# Recognizing a basic, aromatic face: a minibinder and a DUF2147 domain

The surface covered here is a patch of neighboring strands and a connecting loop on a DUF2147 domain-containing protein from Alphaproteobacteria. Its basic side chains, arginine and lysine, lie beside a run of exposed aromatic residues. The binder is an 81-residue helical minibinder whose first residues form a loose, glutamate-rich tail.

No binding was measured for this document: every structure and every outcome in it is a computed prediction.

Target sequence: MGTWLTDGGKSHVKIEPCGDKLCGAIVWLQEPNNEDGSAKLDVNNGDESLRGRPILGLGLLTNFAAKSASKWEGGRIYNPEDGKTYRSKLELVDPDTLKVSGCFLFFCKDQTWTRVQ

Starting binder sequence: GEEEEEEEEEEELTPELRAEYEEDLAEARERAQNMKSARLSREAFRVIRLIQDLLDNPGPNFKKIAKYYTARFYALLAAAN

Backbone model:
Amino acid sequence: MGTWLTDGGKSHVKIEPCGDKLCGAIVWLQEPNNEDGSAKLDVNNGDESLRGRPILGLGLLTNFAAKSASKWEGGRIYNPEDGKTYRSKLELVDPDTLKVSGCFLFFCKDQTWTRVQ
Amino acid sequence: GEEEEEEEEEEELTPELRAEYEEDLAEARERAQNMKSARLSREAFRVIRLIQDLLDNPGPNFKKIAKYYTARFYALLAAAN
Repeated sequence: MGTWLTDGGKSHVKIEPCGDKLCGAIVWLQEPNNEDGSAKLDVNNGDESLRGRPILGLGLLTNFAAKSASKWEGGRIYNPEDGKTYRSKLELVDPDTLKVSGCFLFFCKDQTWTRVQ
Repeated sequence: GEEEEEEEEEEELTPELRAEYEEDLAEARERAQNMKSARLSREAFRVIRLIQDLLDNPGPNFKKIAKYYTARFYALLAAAN
């Protein structure tokens, strides 16, 4: 739980309970607008009906089930840069450091997010 | 040490994890079907079948072989660009 700065520093994601799971949404963007001043939209989404929604406020994290006090598994992370959703796990490495994984097939990439609040 | 990165997760192929890989394979088939090159699409489907076969009958080198096939699939996606 809390608000986290994503790897690369481009956004803040607020993680909070959604039922008995954890979910997360973008609550801040370093660059919220395109060069023409319009809001960044979810233009790479595979579902054309969703491409008009803003990136700001977008649900990225869903369905994370607590495995222990510091680990959540079974979750999904959406990446608006490629429009794809990946299997994901979360681990609190320490109170201010969150390891976030994204996996597809047998490759996984880890990111380190740092607490904002 | 360094070798501990290789044994890091020690994942078992539980029914839950198997179901997750099956969902990934469904997405992979969709991506293969959408390739502009018929040749690359056919090759991608062959790689997907190899991964499916591993899930159906994992061997002692399951994880290593699956990662190799996953890398081949990514290479085909890049080539289809």

In the starting model, two binder helices shared the work. Helix 1 set the acids E20, E23, D24 and E27 against the target's R76, K84 and R87, with Y21, L25 and R31 among them. Helix 3 laid F62, A66, K67, T70, A71, F73 and Y74 along the target's F104, L105, F106 and F107. This design was the first current lead.

## 1. E27R with L55A

The first candidate carried two changes. On helix 1, E27 formed a salt bridge with the target's K84 and lay against F104; E27R reversed its charge. On helix 2, L55 only grazed F106, and L55A shortened it.

The pair was strongly disfavored by the calculation, and the starting design stayed in the lead. The model settled on no reliable placement, so new contacts cannot be read. Arginine facing K84 would probably repel it.

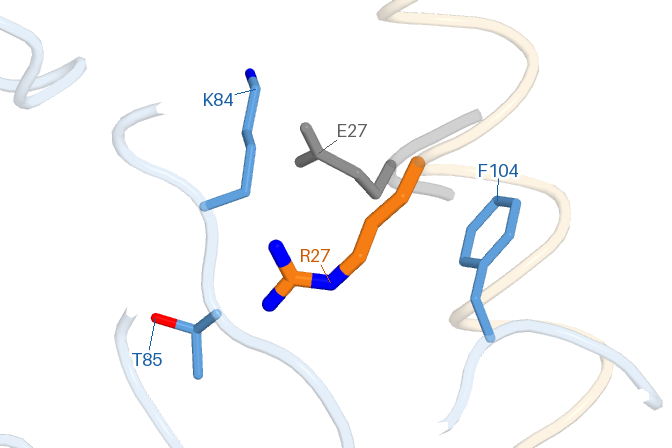
Close-up of E27R, with the old side chain in gray, the new one in orange and the target's K84, T85 and F104 in blue. These views use one predicted model apiece and draw its polar contacts as dashes; only those that persist from model to model count as bonds in the text.

## 2. E23D with F73R

E23, on helix 1, formed a salt bridge with the target's R76; E23D kept the charge on a shorter side chain. F73, on helix 3, rested on F104, and F73R replaced its ring with a charged chain.

Predicted affinity fell, leaving the current lead in place. D23 only skimmed R76, R73 found no lasting partner, and the binder shifted on the surface. K67 lost its contact with F106, and T70 lost its hydrogen bond to the backbone of F106. Trading an aromatic ring for a charge beside F104 is a likely part of the cost, though the two changes were not separated.

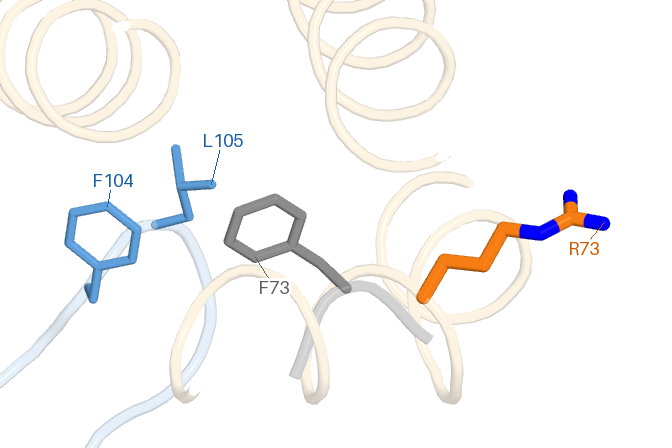
Close-up of F73R with the target's F104 and L105.

## 3. Y21F with R31E

Y21 on helix 1 touched the target's R87, L105 and F106; Y21F removed only its hydroxyl. One face further along, R31 lay against K84 and F104 despite sharing K84's positive charge, and R31E reversed that charge.

The calculation disfavored this candidate, and the lead did not change. F21 kept all three of the tyrosine's contacts, and E31 gained a salt bridge with K84. The one listed loss was T70's hydrogen bond to the backbone of F106. These contacts do not clearly explain the result; an added salt bridge was evidently not enough.

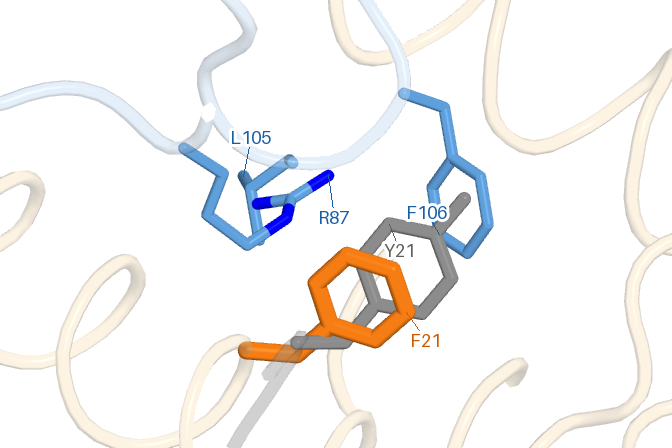
Close-up of Y21F with the target's R87, L105 and F106.

## 4. D24N with A28S

D24 sat mid-helix 1, making a salt bridge with the target's R87, a hydrogen bond to the backbone of L105, and contact with F104. D24N kept its size but removed the charge. A28, a turn along, just reached F104, and A28S added a hydroxyl.

Predicted affinity dropped sharply, so the current lead was retained. No dependable pose emerged to show what replaced the old contacts. Losing the negative charge opposite R87 is the likelier reason, but this pair alone cannot prove it.

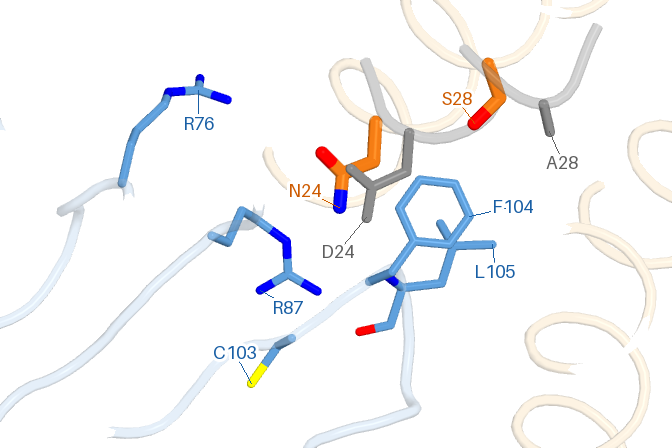
Close-up of D24N and A28S with the target's R76, R87, C103, F104 and L105.

## 5. E27Q with A66Q

E27, the partner of the target's K84, was now made neutral by E27Q. On helix 3, A66 lay snugly against F106, and A66Q put a longer, polar side chain there.

The candidate was disfavored, and the lead carried on unchanged. Q27 kept only marginal contact with T85 and F104. Q66 still met F106, but T70 no longer did. The lost charge pairing with K84 probably contributed, with an unknown share belonging to position 66.

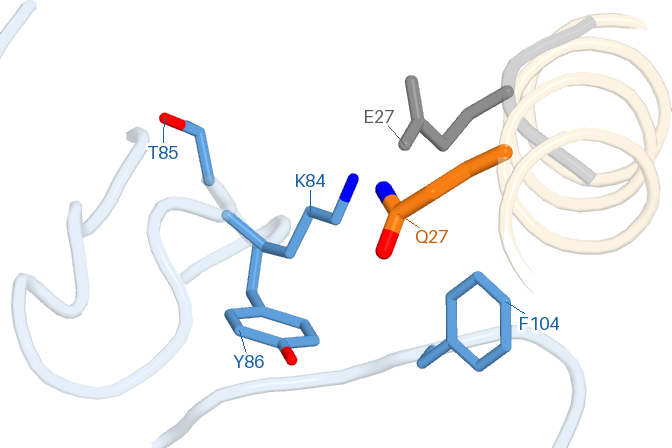
Close-up of E27Q with the target's K84, T85, Y86 and F104.

## 6. L25Y with A66R

L25, on helix 1, rested on the target's L105; L25Y offered a larger, aromatic side chain. A66R placed a long, charged one where alanine had touched F106.

The calculation ranked this pair far below the current lead, which stood. With no trustworthy pose, its contacts are unknown. Both changes added bulk where smaller residues had fitted, which may have crowded the interface.

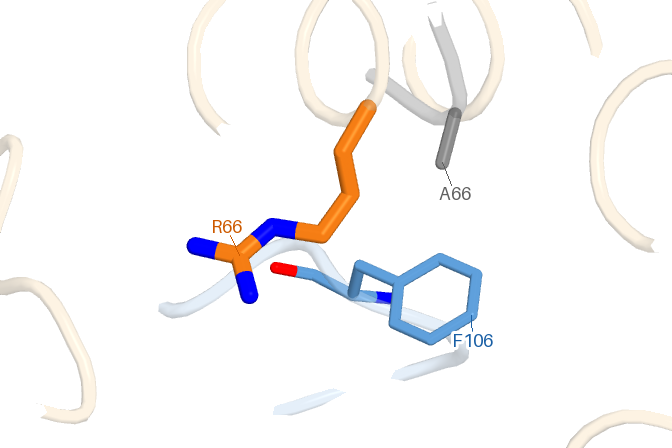
Close-up of A66R with the target's F106.

## 7. I51L with A71G

I51 on helix 2 sat at the margin, just reaching the target's L105 and F106; I51L rearranged its branching without altering its greasy character. A71 on helix 3 touched F107, and A71G removed its methyl group.

Predicted affinity fell, and the previous lead was kept. L51 made firmer contact with F106, while G71 had no steady contact at all. Glycine also tends to loosen helices, so the second change may have outweighed the first.

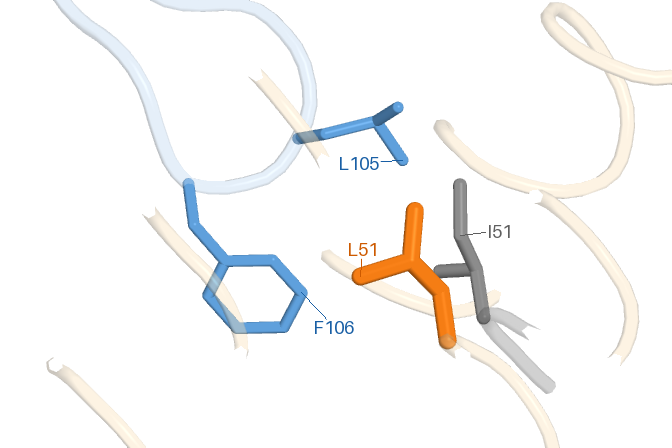
Close-up of I51L with the target's L105 and F106.

## 8. L25Q with R31L

L25, the residue against the target's L105, became polar in L25Q. R31, lying along K84 and F104, became uncharged and greasy in R31L.

This candidate was heavily disfavored, so nothing was carried forward. The model again gave no pose firm enough to interpret. Glutamine is a poor match for the apolar L105, a plausible reason that leaves the effect of R31L open.

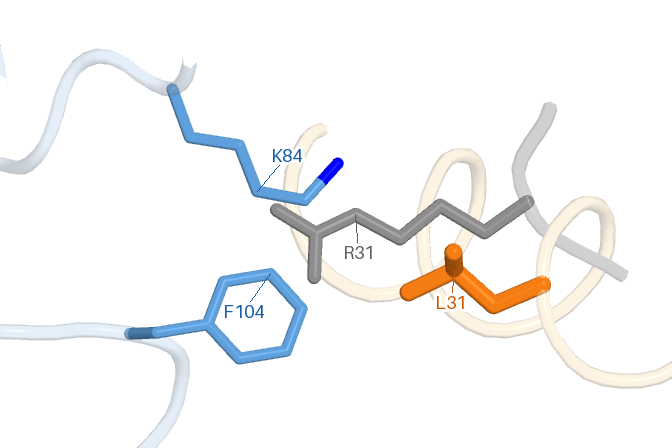
Close-up of R31L with the target's K84 and F104.

## 9. D24S with Y74R

D24S replaced the aspartate that bridged to the target's R87 with a small neutral residue. On helix 3, Y74 lay against F107, and Y74R exchanged its ring for a positive charge.

A large fall in predicted affinity followed, and the lead held. The new contacts could not be resolved. The candidate lost a negative charge and gained a positive one against an already basic surface, which probably hurt.

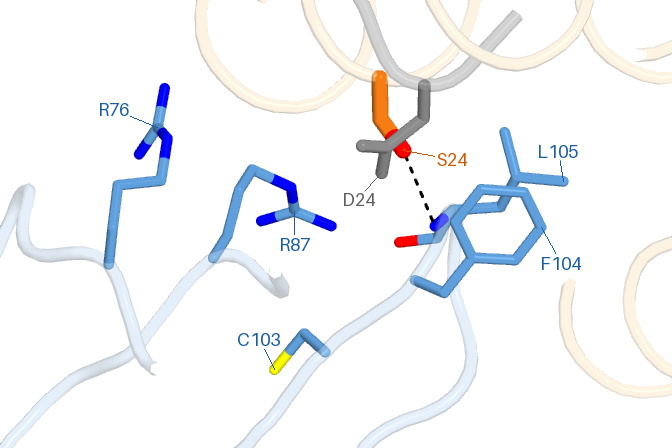
Close-up of D24S with the target's R76, R87, C103, F104 and L105.

## 10. E20D with D24V

E20, near the start of helix 1, formed a salt bridge with the target's R87; E20D shortened it. D24V turned the second acid facing R87 into an apolar residue.

The calculation strongly disfavored the pair, and the current lead remained. Its pose was too uncertain to read. As with asparagine and serine at position 24, valine removed the charge facing R87, though each of these changes was tried with a partner.

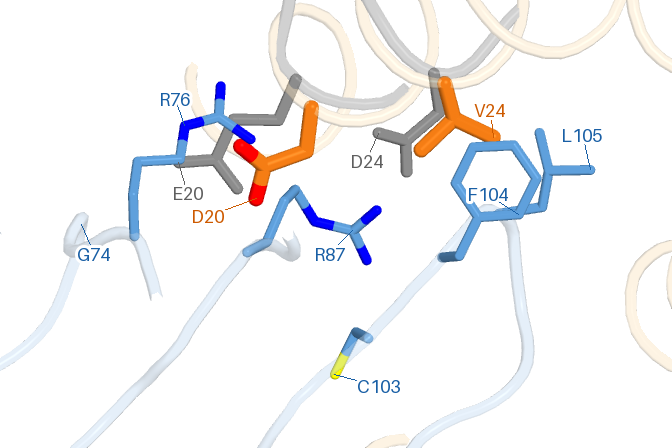
Close-up of E20D and D24V, laid onto the earlier design's pose, with the target's G74, R76, R87, C103, F104 and L105.

## 11. A28S with K67L

A28S returned on helix 1, where alanine had only brushed the target's F104. On helix 3, K67 lay against F106, and K67L made it apolar.

Predicted affinity declined, so the lead was not replaced. S28 remained a marginal contact, and L67 touched both F106 and F107. T70, however, lost its contact with F106 and its hydrogen bond to that residue's backbone. Extra apolar contact at 67 may have come at T70's expense.

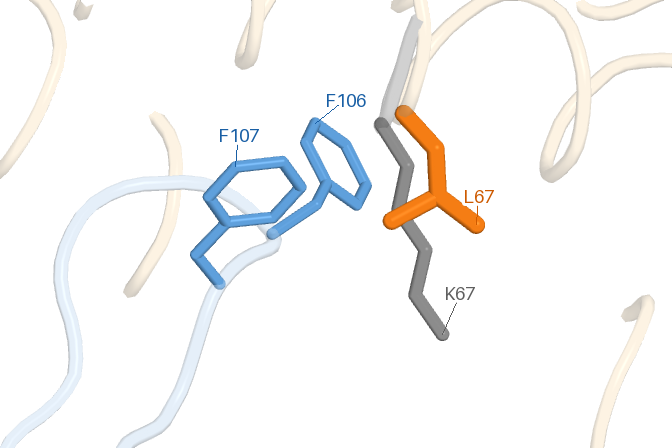
Close-up of K67L with the target's F106 and F107.

## 12. A66Q with Y74F

A66Q again lengthened the small residue facing the target's F106. Y74F kept the ring that met F107 but dropped its hydroxyl.

The pair was disfavored, and the lead was unaltered. Q66 still touched F106, and F74 reached F104 as well as F107, yet Y21 lost its contact with R87. The contacts offer no firm explanation, though a long polar side chain at 66 may again have fitted poorly.

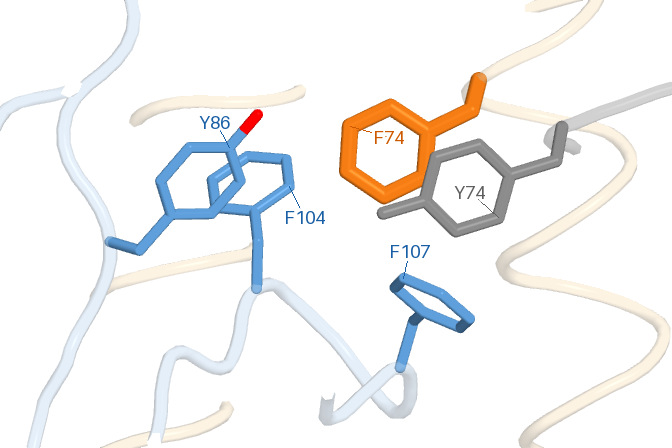
Close-up of Y74F with the target's Y86, F104 and F107.

## 13. Y21R with K67N

Y21, in contact with the target's R87, L105 and F106, became a positively charged residue in Y21R. K67, against F106, became shorter and neutral in K67N.

Predicted affinity rose, and this candidate became the current lead, carrying both changes forward. The binder shifted. R21 lay near the like-charged R87, but its side chain hydrogen-bonded to the backbone of L105 and kept contact with L105 and F106. N67 moved to F107. Elsewhere, R31 hydrogen-bonded to Y86, Y74 to the backbone of F104, and E7 in the tail reached F107. The added polar contacts may explain the gain, but neither change can be credited alone.

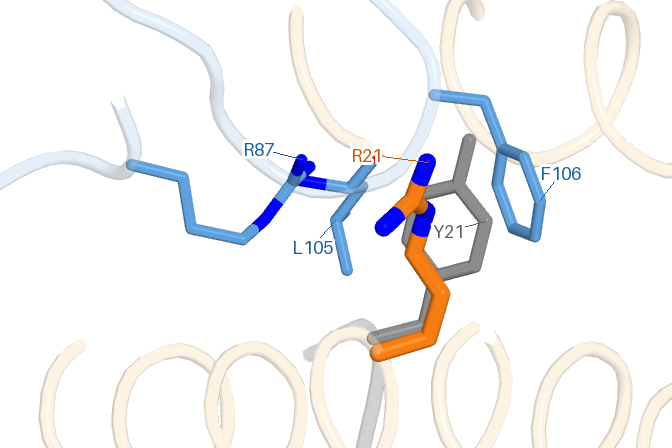
Close-up of Y21R with the target's R87, L105 and F106.

## 14. E5K with E8D

Both changes fell in the tail of the new lead. E5 touched the target's F107, and E5K reversed its charge. E8 formed salt bridges with R87 and K89, its backbone hydrogen-bonded with that of F106, and E8D shortened its side chain.

The calculation favored the pair, which became the current lead. D8 lost its steady contacts, but the backbone of K5 now hydrogen-bonded with that of C108, and E7's with that of F106. E7 also touched C103, and E4 reached F107. The rearranged backbone pairing may account for the rise; the lysine side chain itself showed no contact to credit.

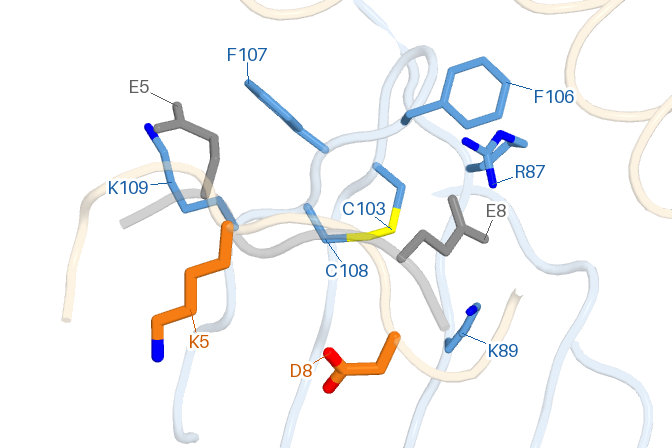
Close-up of E5K and E8D with the target's R87, K89, C103, F106, F107, C108 and K109.

## 15. R21Y with Y74M

R21Y restored the original tyrosine, removing the side chain that hydrogen-bonded to the backbone of the target's L105. Y74, which hydrogen-bonded to the backbone of F104 and touched F104 and F107, became flexible and apolar in Y74M.

Predicted affinity fell steeply, and the lead was kept. Y21 still met L105 and F106, and M74 still met F104 and F107. Both hydrogen bonds were gone, however, as were E7's salt bridges with R87 and K89. Loss of these polar contacts is the likely cost, shared in unknown proportion.

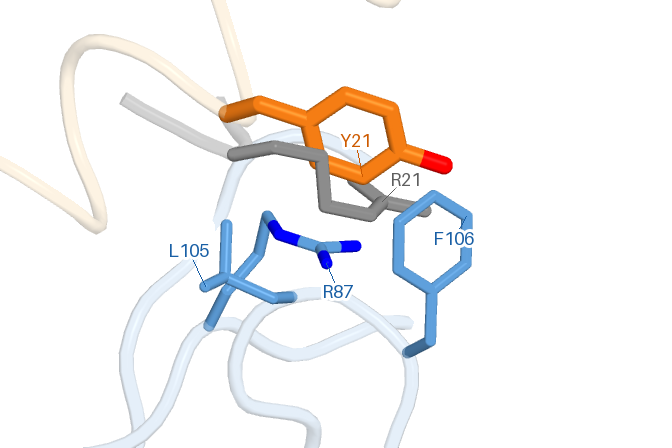
Close-up of R21Y with the target's R87, L105 and F106.

## 16. F62G with N67T

F62, on helix 3, lay against the target's F106; F62G removed its side chain entirely. N67 touched F107, and N67T substituted a branched residue.

The candidate was strongly disfavored, leaving the lead as it was. G62 made no steady contact, while T67's side chain hydrogen-bonded to the backbone of F106. Helix 1 gained contacts, including a salt bridge between E23 and R87, but the tail lost K5's backbone pairing with C108 and the contacts of E4 and E6 with F107. Losing the ring beside F106 was probably costly.

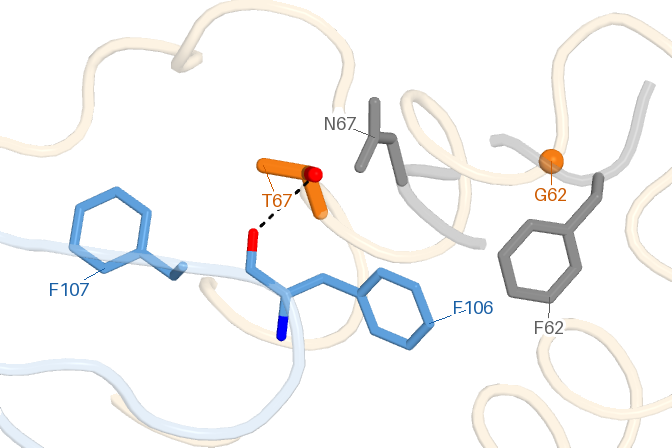
Close-up of F62G and N67T with the target's F106 and F107.

## 17. E3Y with R21Y

E3, in the tail, only grazed the target's C108 and K109; E3Y gave it an aromatic ring. R21Y once more replaced the arginine that hydrogen-bonded to the backbone of L105.

The calculation disfavored the pair, and the current lead stood. Y3 lay against Y86, C108 and K109, and Y21 met R87, L105 and F106. Yet the backbone pairing with C108 passed from K5 to E4, and E4 and E6 lost F107. The new aromatic contact may not have repaid the lost polar and tail contacts.

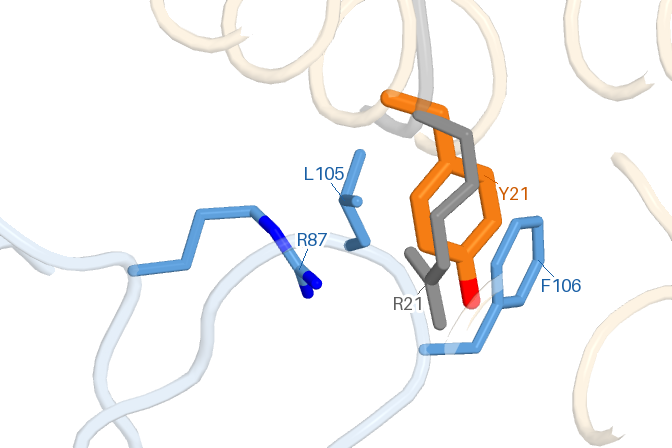
Close-up of R21Y with the target's R87, L105 and F106.

## The overall best

The best design was the lead from candidate 14, carrying Y21R, K67N, E5K and E8D. Its predicted affinity was far above that of the starting design, and its modelled interface was confident.

Final binder sequence: GEEEKEEDEEEELTPELRAEREEDLAEARERAQNMKSARLSREAFRVIRLIQDLLDNPGPNFKKIANYYTARFYALLAAAN

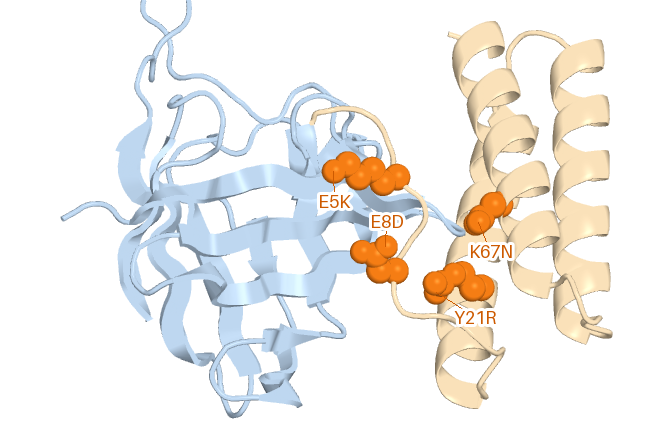
The whole final complex, with the target in pale blue, the binder in pale orange and the side chains that differ from the start as orange spheres.

## What this target wants from a binder

The predictions favor acids on helix 1 facing the target's basic residues. Position 24 has the most consistent support: asparagine, serine and valine were all strongly disfavored, though always with a partner. Glutamate at 27 suits K84, and neither glutamine nor arginine served there. E20 and E23 form similar pairs; their shortening to aspartate was tested only in losing combinations.

Against L105 and the aromatic run, the predictions favor leucine at 25 and phenylalanine at 62 and 73. Small alanines suit 66 and 71: glutamine or arginine at 66, and glycine at 71, appeared only in disfavored pairs. Tyrosine remains the best-supported choice at 74, since phenylalanine, methionine and arginine all came with losses.

Arginine at 21 and asparagine at 67 were favored together, so their separate worth is unknown. Returning 21 to tyrosine accompanied two losses, while leucine and threonine at 67 fared poorly in their own pairs. R31 is best left alone, although its replacements were never isolated. In the tail, backbone pairing with F106 and C108, together with E7's salt bridges to R87 and K89, appears worth preserving.

What to avoid, on these predictions, is discarding acids that face arginine or lysine, putting charge in place of rings, and crowding the small positions on helix 3. A new contact is no guarantee either: several disfavored candidates gained one while losing others elsewhere.